Target: COX assembly mitochondrial protein from Trichomonascaceae.

Target sequence: MSSTPATAHTNLSSETSSTTATSASSGRKVPAWMLAPYEEKEVRARCQEQADRMCADKFLAFGRCSEKNQLLFSWKCAEQKKAMIDCVAYWGSTEKFEEVQDRYITEKQEKLRKEGRL

Starting minibinder sequence: QRRRRRRRRRRREEFFILFWAIRDEDIFETALKALQRALFKLVMKARENGEDPDEVIEDLDDALFEFFILFLKAKKKQ

Computed backbone of the complex, before any changes:
């Protein structure tokens, strides 16, 4: 990510150096800031779609358990609840978000190269 | 603590706003999908803010119980 920890006790040295000395001053410092707001929205949508696919069966299992056990669901369906929660936390982790973001940025850079942005 | 309770209340409100914005009124599976999508958006927001996703989920325990009540109502109306 970008050098957010620049607010450490030596914040001046980190932030100032990265803003002026980097040859990526043309906007190459970190993938996230390269993205326009609509591109960031697209990355989040891709993360959402991925989590939808990976976690759908776990949410269905919780729903079926809840339907079967009615008012007792919080007690009887704790395992299914944990599984769906763990799935959402895993696919929403920083690691998984950055994987999707990196793929998106790679696709964007390749598209620009092919369109004569060479 | 008091700040933790305010955070829990704010997250609960945000969860239900997202759920109602996403929910389709008629279908059992659609309601579960809305739950999944709302919960995931809150996890992603926590990640962006540097917050612990597990803490966000713990703050939503009461909201998840209320979801079950609404879920049963939605199924009855199908």
């Amino acid at each position: 990510m970008s050098s957010t920890p620049a607010t450490a006790h030596t914040n001046l040295s980190s932030e100032t150096s990265s803003t002026t000395a980097t040859s990526a001053s043309s906007g190459r410092k970190v993938p996230a800031w390269m993205l326009a707001p609509y591109e960031e929205k697209e990355v989040r949508a891709r993360c959402q779609e991925q989590a939808d696919r990976m976690c759908a069966d776990k949410f269905l299992a919780f729903g079926r358990c809840s339907e079967k056990n009615q008012l007792l669901f919080s007690w009887k369906c704790a395992e299914q609840k944990k599984a769906m929660i763990d799935c959402v936390a895993y696919w929403g982790s920083t690691e998984k978000f950055e994987e999707v973001q990196d793929r998106y940025i790679t696709e964007k850079q390749e598209k620009l190269r092919k369109e004569g942005r060479l | 603590q008091r700040r933790r309770r305010r955070r829990r209340r704010r997250r609960r409100e945000e969860f239900f706003i997202l759920f109602w914005a996403i929910r389709d009124e008629d279908i059992f599976e659609t309601a579960l999908k809305a739950l999944q999508r709302a919960l995931f958006k809150l996890v992603m927001k926590a990640r962006e803010n540097g917050e612990d996703p597990d803490e966000v989920i713990e703050d939503l325990d009461d909201a998840l119980f209320e979801f079950f009540i609404l879920f049963l109502k939605a199924k009855k109306k199908q």

All structures and binding effects here are computed, not measured.

## Step 1: F68V

Binder F68 rests against target S66 and F73. Would F68V be expected to raise or lower binding relative to the start?

Result: Raise it, most likely, and F68V is kept. Valine retains target F73 and trades S66 for F62, which may be a better partner for a nonpolar side chain.

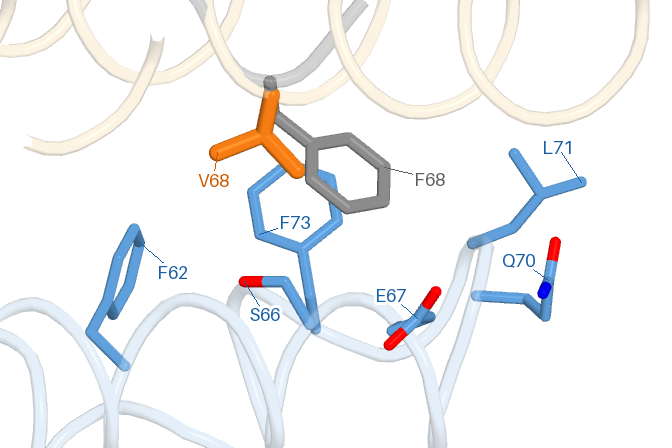
F68V near target F62, S66 and F73, with the old side chain gray, the new one orange and target residues blue. These views use one predicted model apiece and draw its polar contacts as dashes; some don't hold up in repeat predictions, and the text doesn't count them.

## Step 2: I57K/D61S/L64T

Binder I57 touches target I85, D61 pairs with target K81, and L64 only grazes the surface. Does I57K/D61S/L64T leave predicted binding unchanged?

Result: No, predicted binding goes up, and all three are kept. Lysine adds a salt bridge to target D86, serine hydrogen-bonds to K81, and threonine meets F62, K81 and M84. Any of these could contribute.

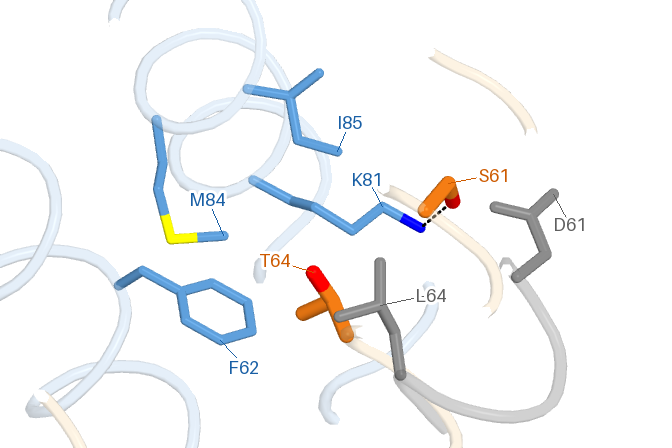
L64T and D61S near target F62, K81, M84 and I85.

## Step 3: L35Y/L39I/E48L/S61E

Binder L35 and L39 touch target F59, while E48 and S61 bond to target R44 and K81, respectively. How does L35Y/L39I/E48L/S61E change predicted affinity?

Result: It probably lowers it sharply, so the running best stands. Target F59 stays covered, but the salt bridge to R44 and hydrogen bond to K81 vanish, perhaps explaining part of the drop.

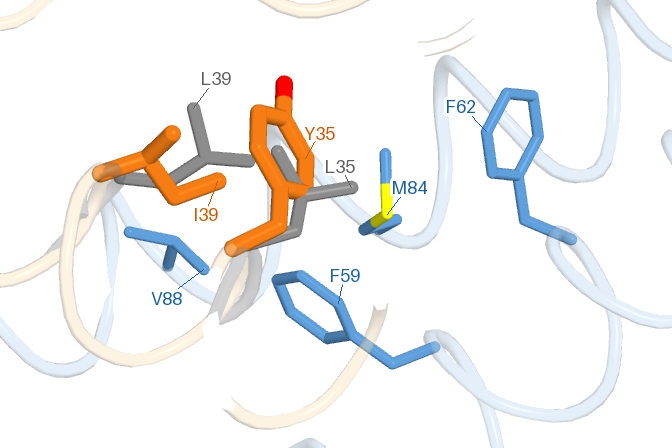
L35Y and L39I near target F59, F62, M84 and V88.

## Step 4: L32Y/F40Y/M44F/R47E

Binder L32 touches target L60 and G63, F40 nestles among target C47, Q48, A51, V88 and G92, and binder M44 and R47 share target F97. Would L32Y/F40Y/M44F/R47E be expected to raise or lower binding?

Result: Lower it greatly, most likely, and the set is dropped. The complex cannot be modelled reliably, so crowding by three larger side chains is only a guess.

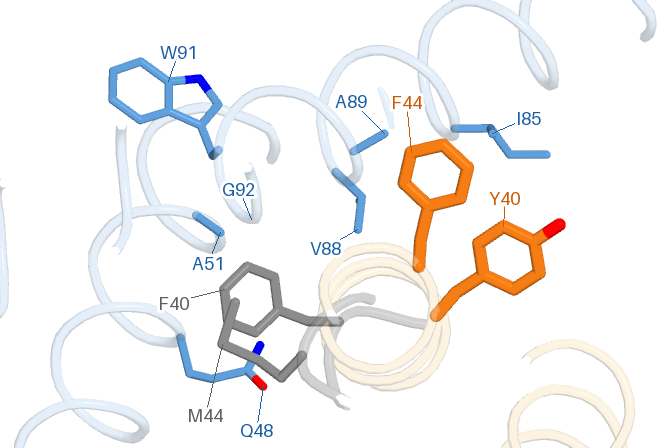
F40Y and M44F, overlaid on the earlier pose, near target Q48, A51, V88 and G92.

## Step 5: D24E/E55A

Neither binder D24 nor E55 consistently touches the target. Does D24E/E55A leave predicted binding unchanged?

Result: Yes, predicted binding is about the same, and neither is kept. The replacements also lack lasting contacts, which likely explains why.

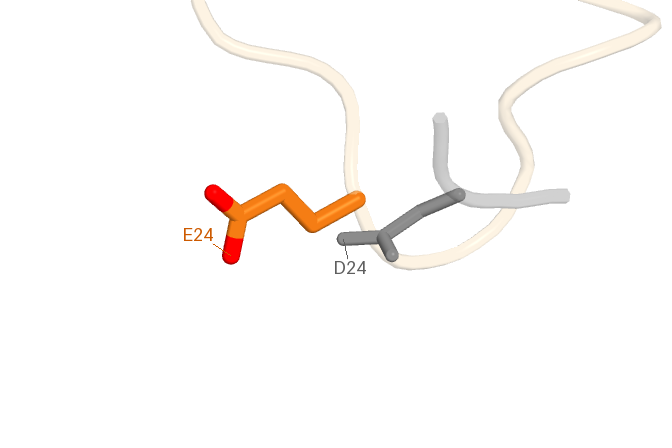
D24E, with the old binder overlaid on the new pose and no target residue close enough to draw.

## Step 6: V43F/I69T

Binder V43 lies against target V88, A89 and G92, and binder I69 against target F73. How does V43F/I69T change computed affinity?

Result: It probably raises it, and both carry forward. Phenylalanine covers the same three residues, perhaps more fully, while threonine only brushes target L71 and F73. Binder R37 also regains a salt bridge to target D52.

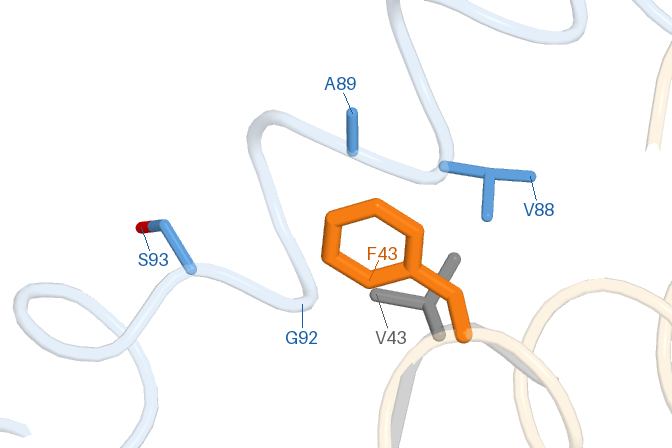
V43F near target V88, A89, G92 and S93.

## Step 7: F40R/T69L

Binder F40 contacts target C47, Q48, A51, V88, W91 and G92, while binder T69 skims target L71 and F73. Would F40R/T69L be expected to raise or lower binding relative to the running best?

Result: Lower it substantially, most likely, and both are discarded. No dependable pose emerges. Burying a charge in a largely nonpolar pocket is a plausible cause, though F40R is not tested alone.

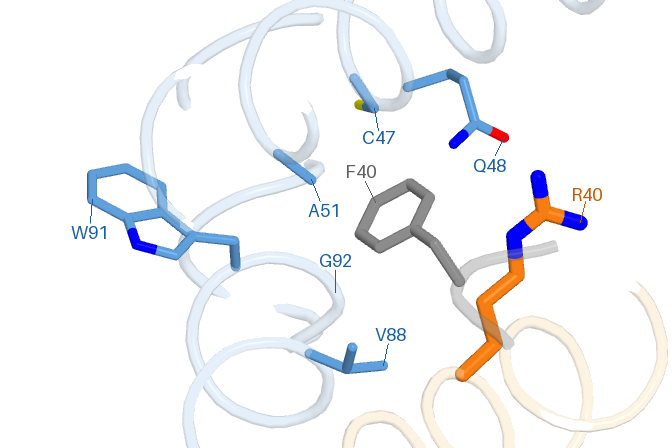
F40R, overlaid on the earlier pose, near target C47, A51, V88 and W91.

## Step 8: M44P/E48D/K57R

Binder M44 touches target C47, G92 and F97, E48 grazes target R44, and K57 pairs with target D86. Does M44P/E48D/K57R leave predicted binding unchanged?

Result: No, predicted binding falls steeply, and the running best stays. The binder's placement becomes uncertain. Proline lacks the backbone hydrogen that helices rely on, so it may disrupt the binder's second helix.

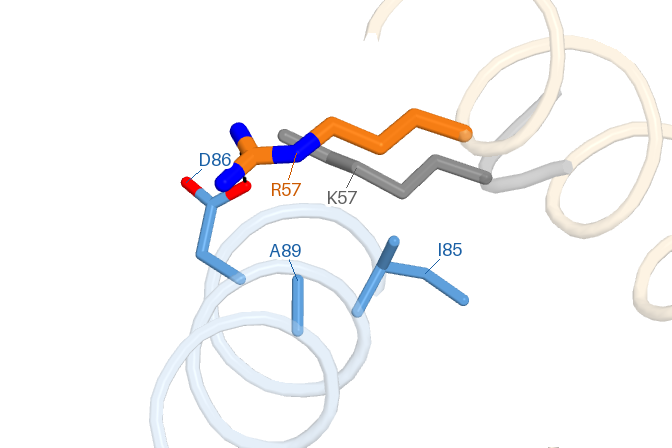
K57R near target I85, D86 and A89.

## Step 9: F65D/L70V

Binder F65 leans on target F73 and S74, while binder L70 has no stable contact. How does F65D/L70V change modelled affinity?

Result: It probably raises it, and both are kept. Aspartate stays against target F73 and forms a salt bridge with K81. Since valine makes no lasting contact, that charge pair seems the likelier cause.

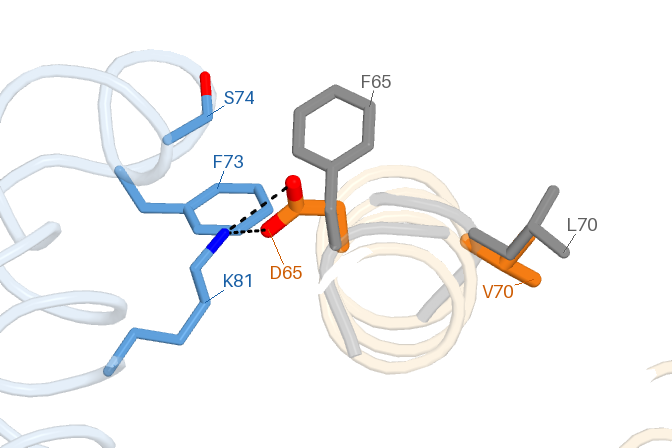
F65D and L70V, with target F73, S74 and K81.

## Step 10: F28L/E48Y/S61T/D65E

Binder F28 touches target G63 and E67, E48 brushes target R44, and S61 and D65 both bond to target K81. Would F28L/E48Y/S61T/D65E be expected to raise or lower binding?

Result: Lower it, most likely, so none is kept. Glutamate preserves the salt bridge, but binder T61 lacks the hydrogen bond to target K81, and leucine leaves target G63. These losses may outweigh new polar contacts elsewhere.

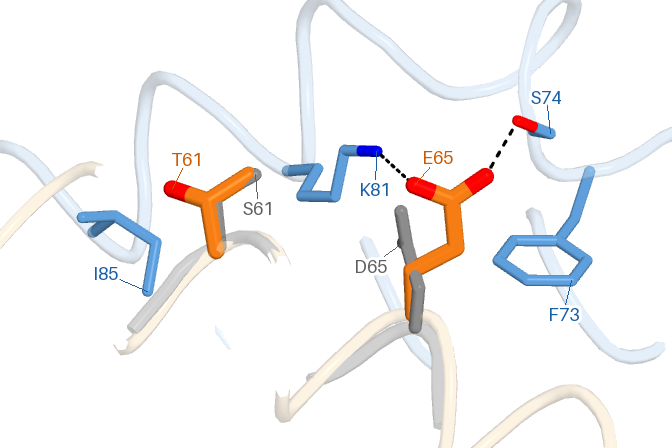
D65E and S61T near target F73, S74, K81 and I85.

## Step 11: L60V/V68W

Binder L60 just reaches target I85, and V68 sits against target F62 and F73. Does L60V/V68W leave computed binding unchanged?

Result: Yes, computed binding is about the same, and the running best stands. Tryptophan keeps both aromatic partners and hydrogen-bonds to target S66, while valine settles against I85. Contacts lost by binder F40, F43 and M44 may offset these gains.

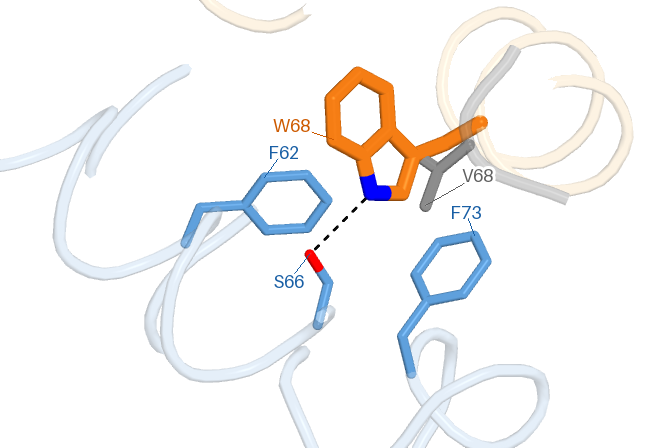
V68W near target F62, S66 and F73.

## Step 12: L32F/R37Y/K41Q/F43L

Binder L32 touches target G63, R37 pairs with target D52, K41 grazes target Q48, and F43 covers target V88, A89 and G92. How does L32F/R37Y/K41Q/F43L change predicted affinity?

Result: It probably lowers it, and the set is dropped. Phenylalanine adds target F62 and glutamine hydrogen-bonds to Q48, but the D52 salt bridge and hydrogen bonds to the target backbone disappear. Those losses, or leucine's smaller surface, could be responsible.

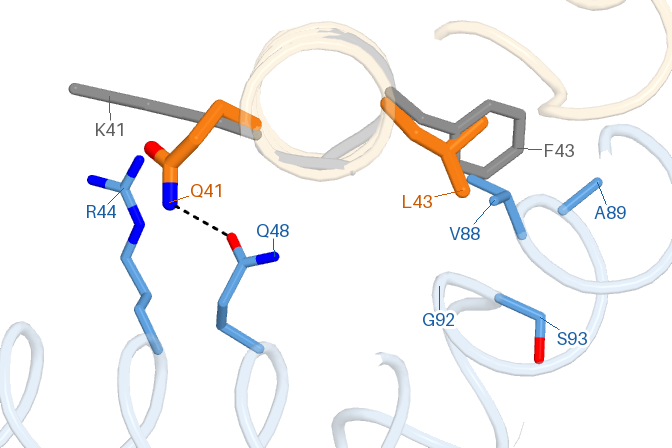
F43L and K41Q near target Q48, V88, A89 and G92.

## Step 13: F15Y/A31F/K45E/T69Q

Binder F15, A31 and K45 make no lasting contact, and T69 skims target L71 and F73. Would F15Y/A31F/K45E/T69Q be expected to raise or lower binding?

Result: Raise it, most likely, and all four carry forward. The new side chains hardly reach the target, so their contacts do not explain this. The effect may be indirect, as binder F28 gains target L60 and R64, and binder L32 regains target L60, although the salt bridge to target D52 is lost.

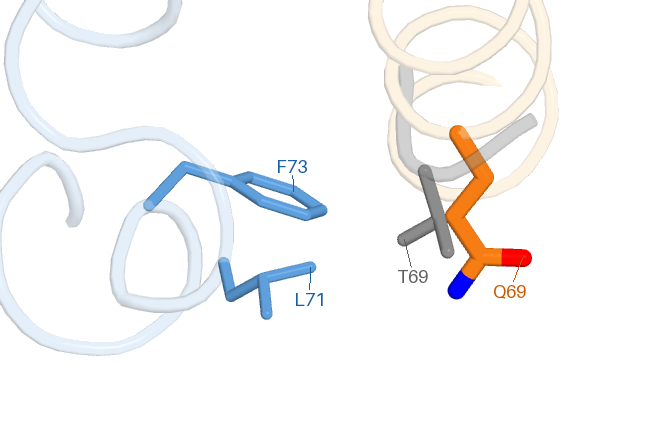
T69Q near target L71 and F73.

## Step 14: R37E/F43Q/D65E/F71L

Binder R37 grazes target Q48, and F43 covers target V88, A89 and G92. Binder D65 pairs with target K81, and F71 touches target E67. Does R37E/F43Q/D65E/F71L leave predicted binding unchanged?

Result: No, predicted binding goes down, so none is kept. Glutamine hydrogen-bonds to the backbone of target G92 but leaves A89, and leucine loses target E67. The K81 salt bridge survives, so reduced packing may be the cause.

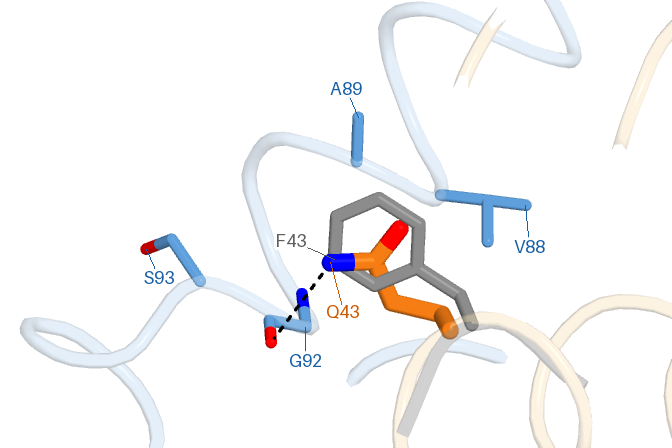
F43Q near target V88, A89, G92 and S93.

## Step 15: M44Q/E51D

Binder M44 touches target G92 and F97, while binder E51 lies in a loop without steady contacts. How does M44Q/E51D change computed affinity?

Result: It probably leaves it about unchanged, and neither is kept. Glutamine shifts to target R44, possibly an even trade, and aspartate stays unengaged.

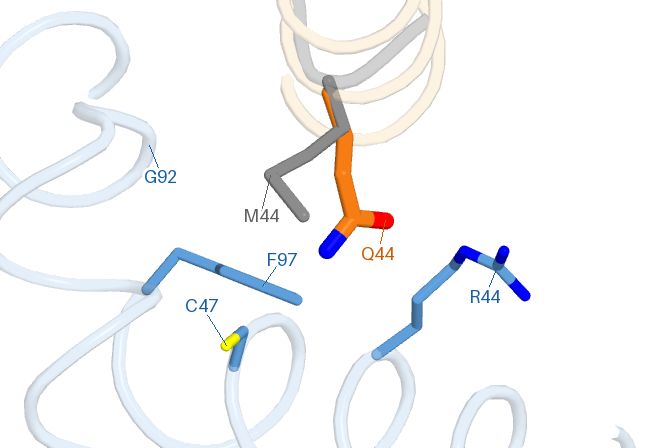
M44Q near target R44, C47, G92 and F97.

## Step 16: R47N/E48H/K57R

Binder R47 hydrogen-bonds to the backbone of target G92 and touches S93, T94 and F97. Binder E48 brushes target R44, and K57 pairs with target D86. Would R47N/E48H/K57R be expected to raise or lower binding?

Result: Neither, most likely, and the running best stays. Histidine makes no stable contact, but asparagine hydrogen-bonds to target T94 and arginine preserves the D86 salt bridge, which may be compensation enough.

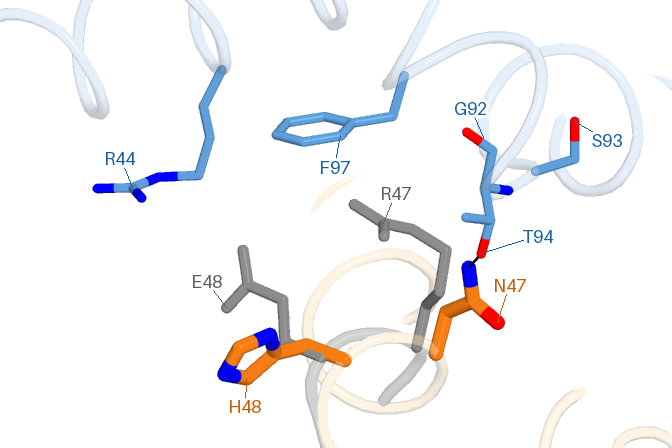
R47N and E48H near target R44, G92, T94 and F97.

## Step 17: Q36R/L60A

Binder Q36 touches target F59 and hydrogen-bonds to the backbone of D52, while binder L60 meets target I85. Does Q36R/L60A leave modelled binding unchanged?

Result: Yes, modelled binding is much the same, and neither is kept. Alanine still reaches target I85, and arginine swaps the hydrogen bond for a D52 salt bridge, perhaps of similar worth.

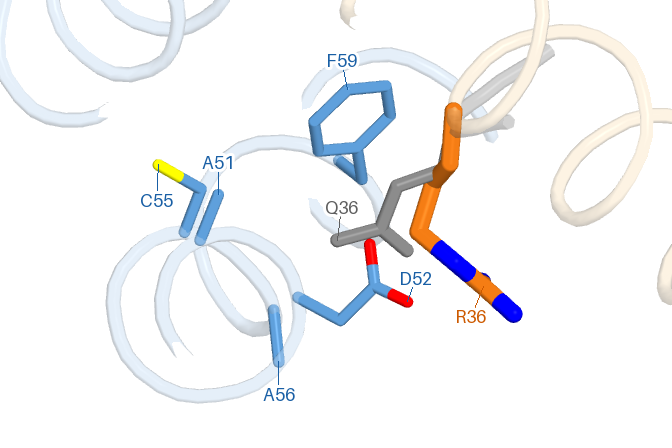
Q36R near target A51, D52 and F59.

## Step 18: F28Y/F40L/D65N/K75N

Binder F28 lies along target L60, G63, R64 and E67, and binder F40 fills the pocket by target C47 and W91. Binder D65 and K75 pair with target K81 and E67, respectively. How does F28Y/F40L/D65N/K75N change predicted affinity?

Result: It probably lowers it, and the set is dropped. Both salt bridges go, though a hydrogen bond to target K81 forms. Tyrosine loses target L60 and R64, and leucine loses C47, W91 and G92. Any of these losses could matter.

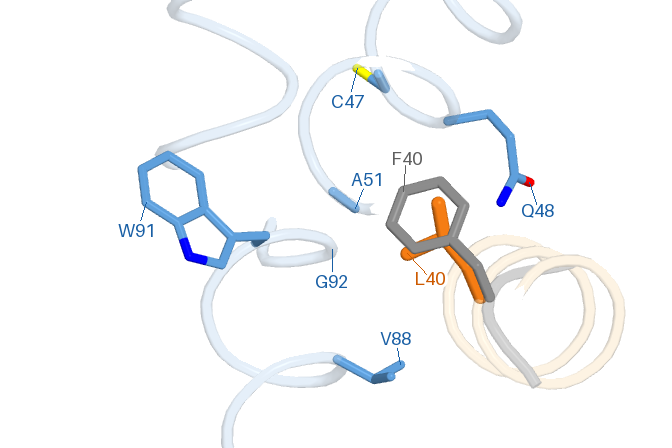
F40L near target C47, Q48, A51, V88 and W91.

## The final design

The overall best combines steps 1, 2, 6, 9 and 13. Its interface is confidently modelled, and it is predicted to bind far better than the start.

Final sequence: QRRRRRRRRRRREEYFILFWAIRDEDIFETFLKALQRALFKLFMEARENGEDPDEVKEDLSDATDEFVQVFLKAKKKQ

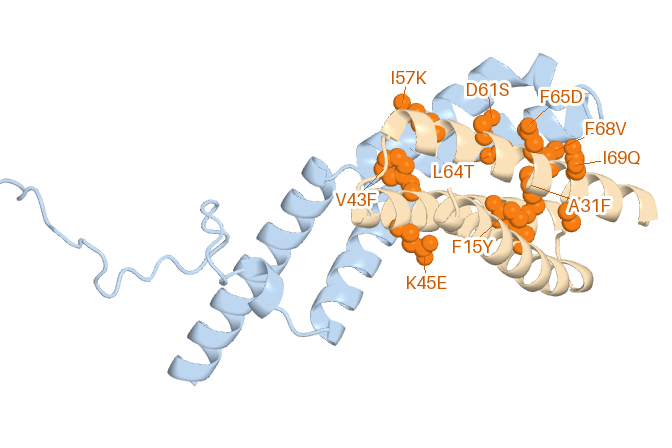
The final complex, with the target pale blue, the binder pale orange and side chains that differ from the start as orange spheres.

## What this target wants

On the binder's second helix, the predictions favor nonpolar packing: F28 along target L60 and G63, L35 and L39 on target F59, F40 between target C47 and W91, and F43 over target V88, A89 and G92.

On the third helix, they favor matched charges: a positive residue at 57 for target D86, K75 for target E67, and D65 with a hydrogen-bonding S61 for target K81. Binder T64 and V68 cover target F62. Only F68V is tested alone, so the other preferences are inferred from groups of mutations.

Binder positions 36, 44, 47 and 60 appear to tolerate some change. The predictions argue against replacing binder F40, shrinking F43, putting proline in the second helix or giving up the bonds to target K81.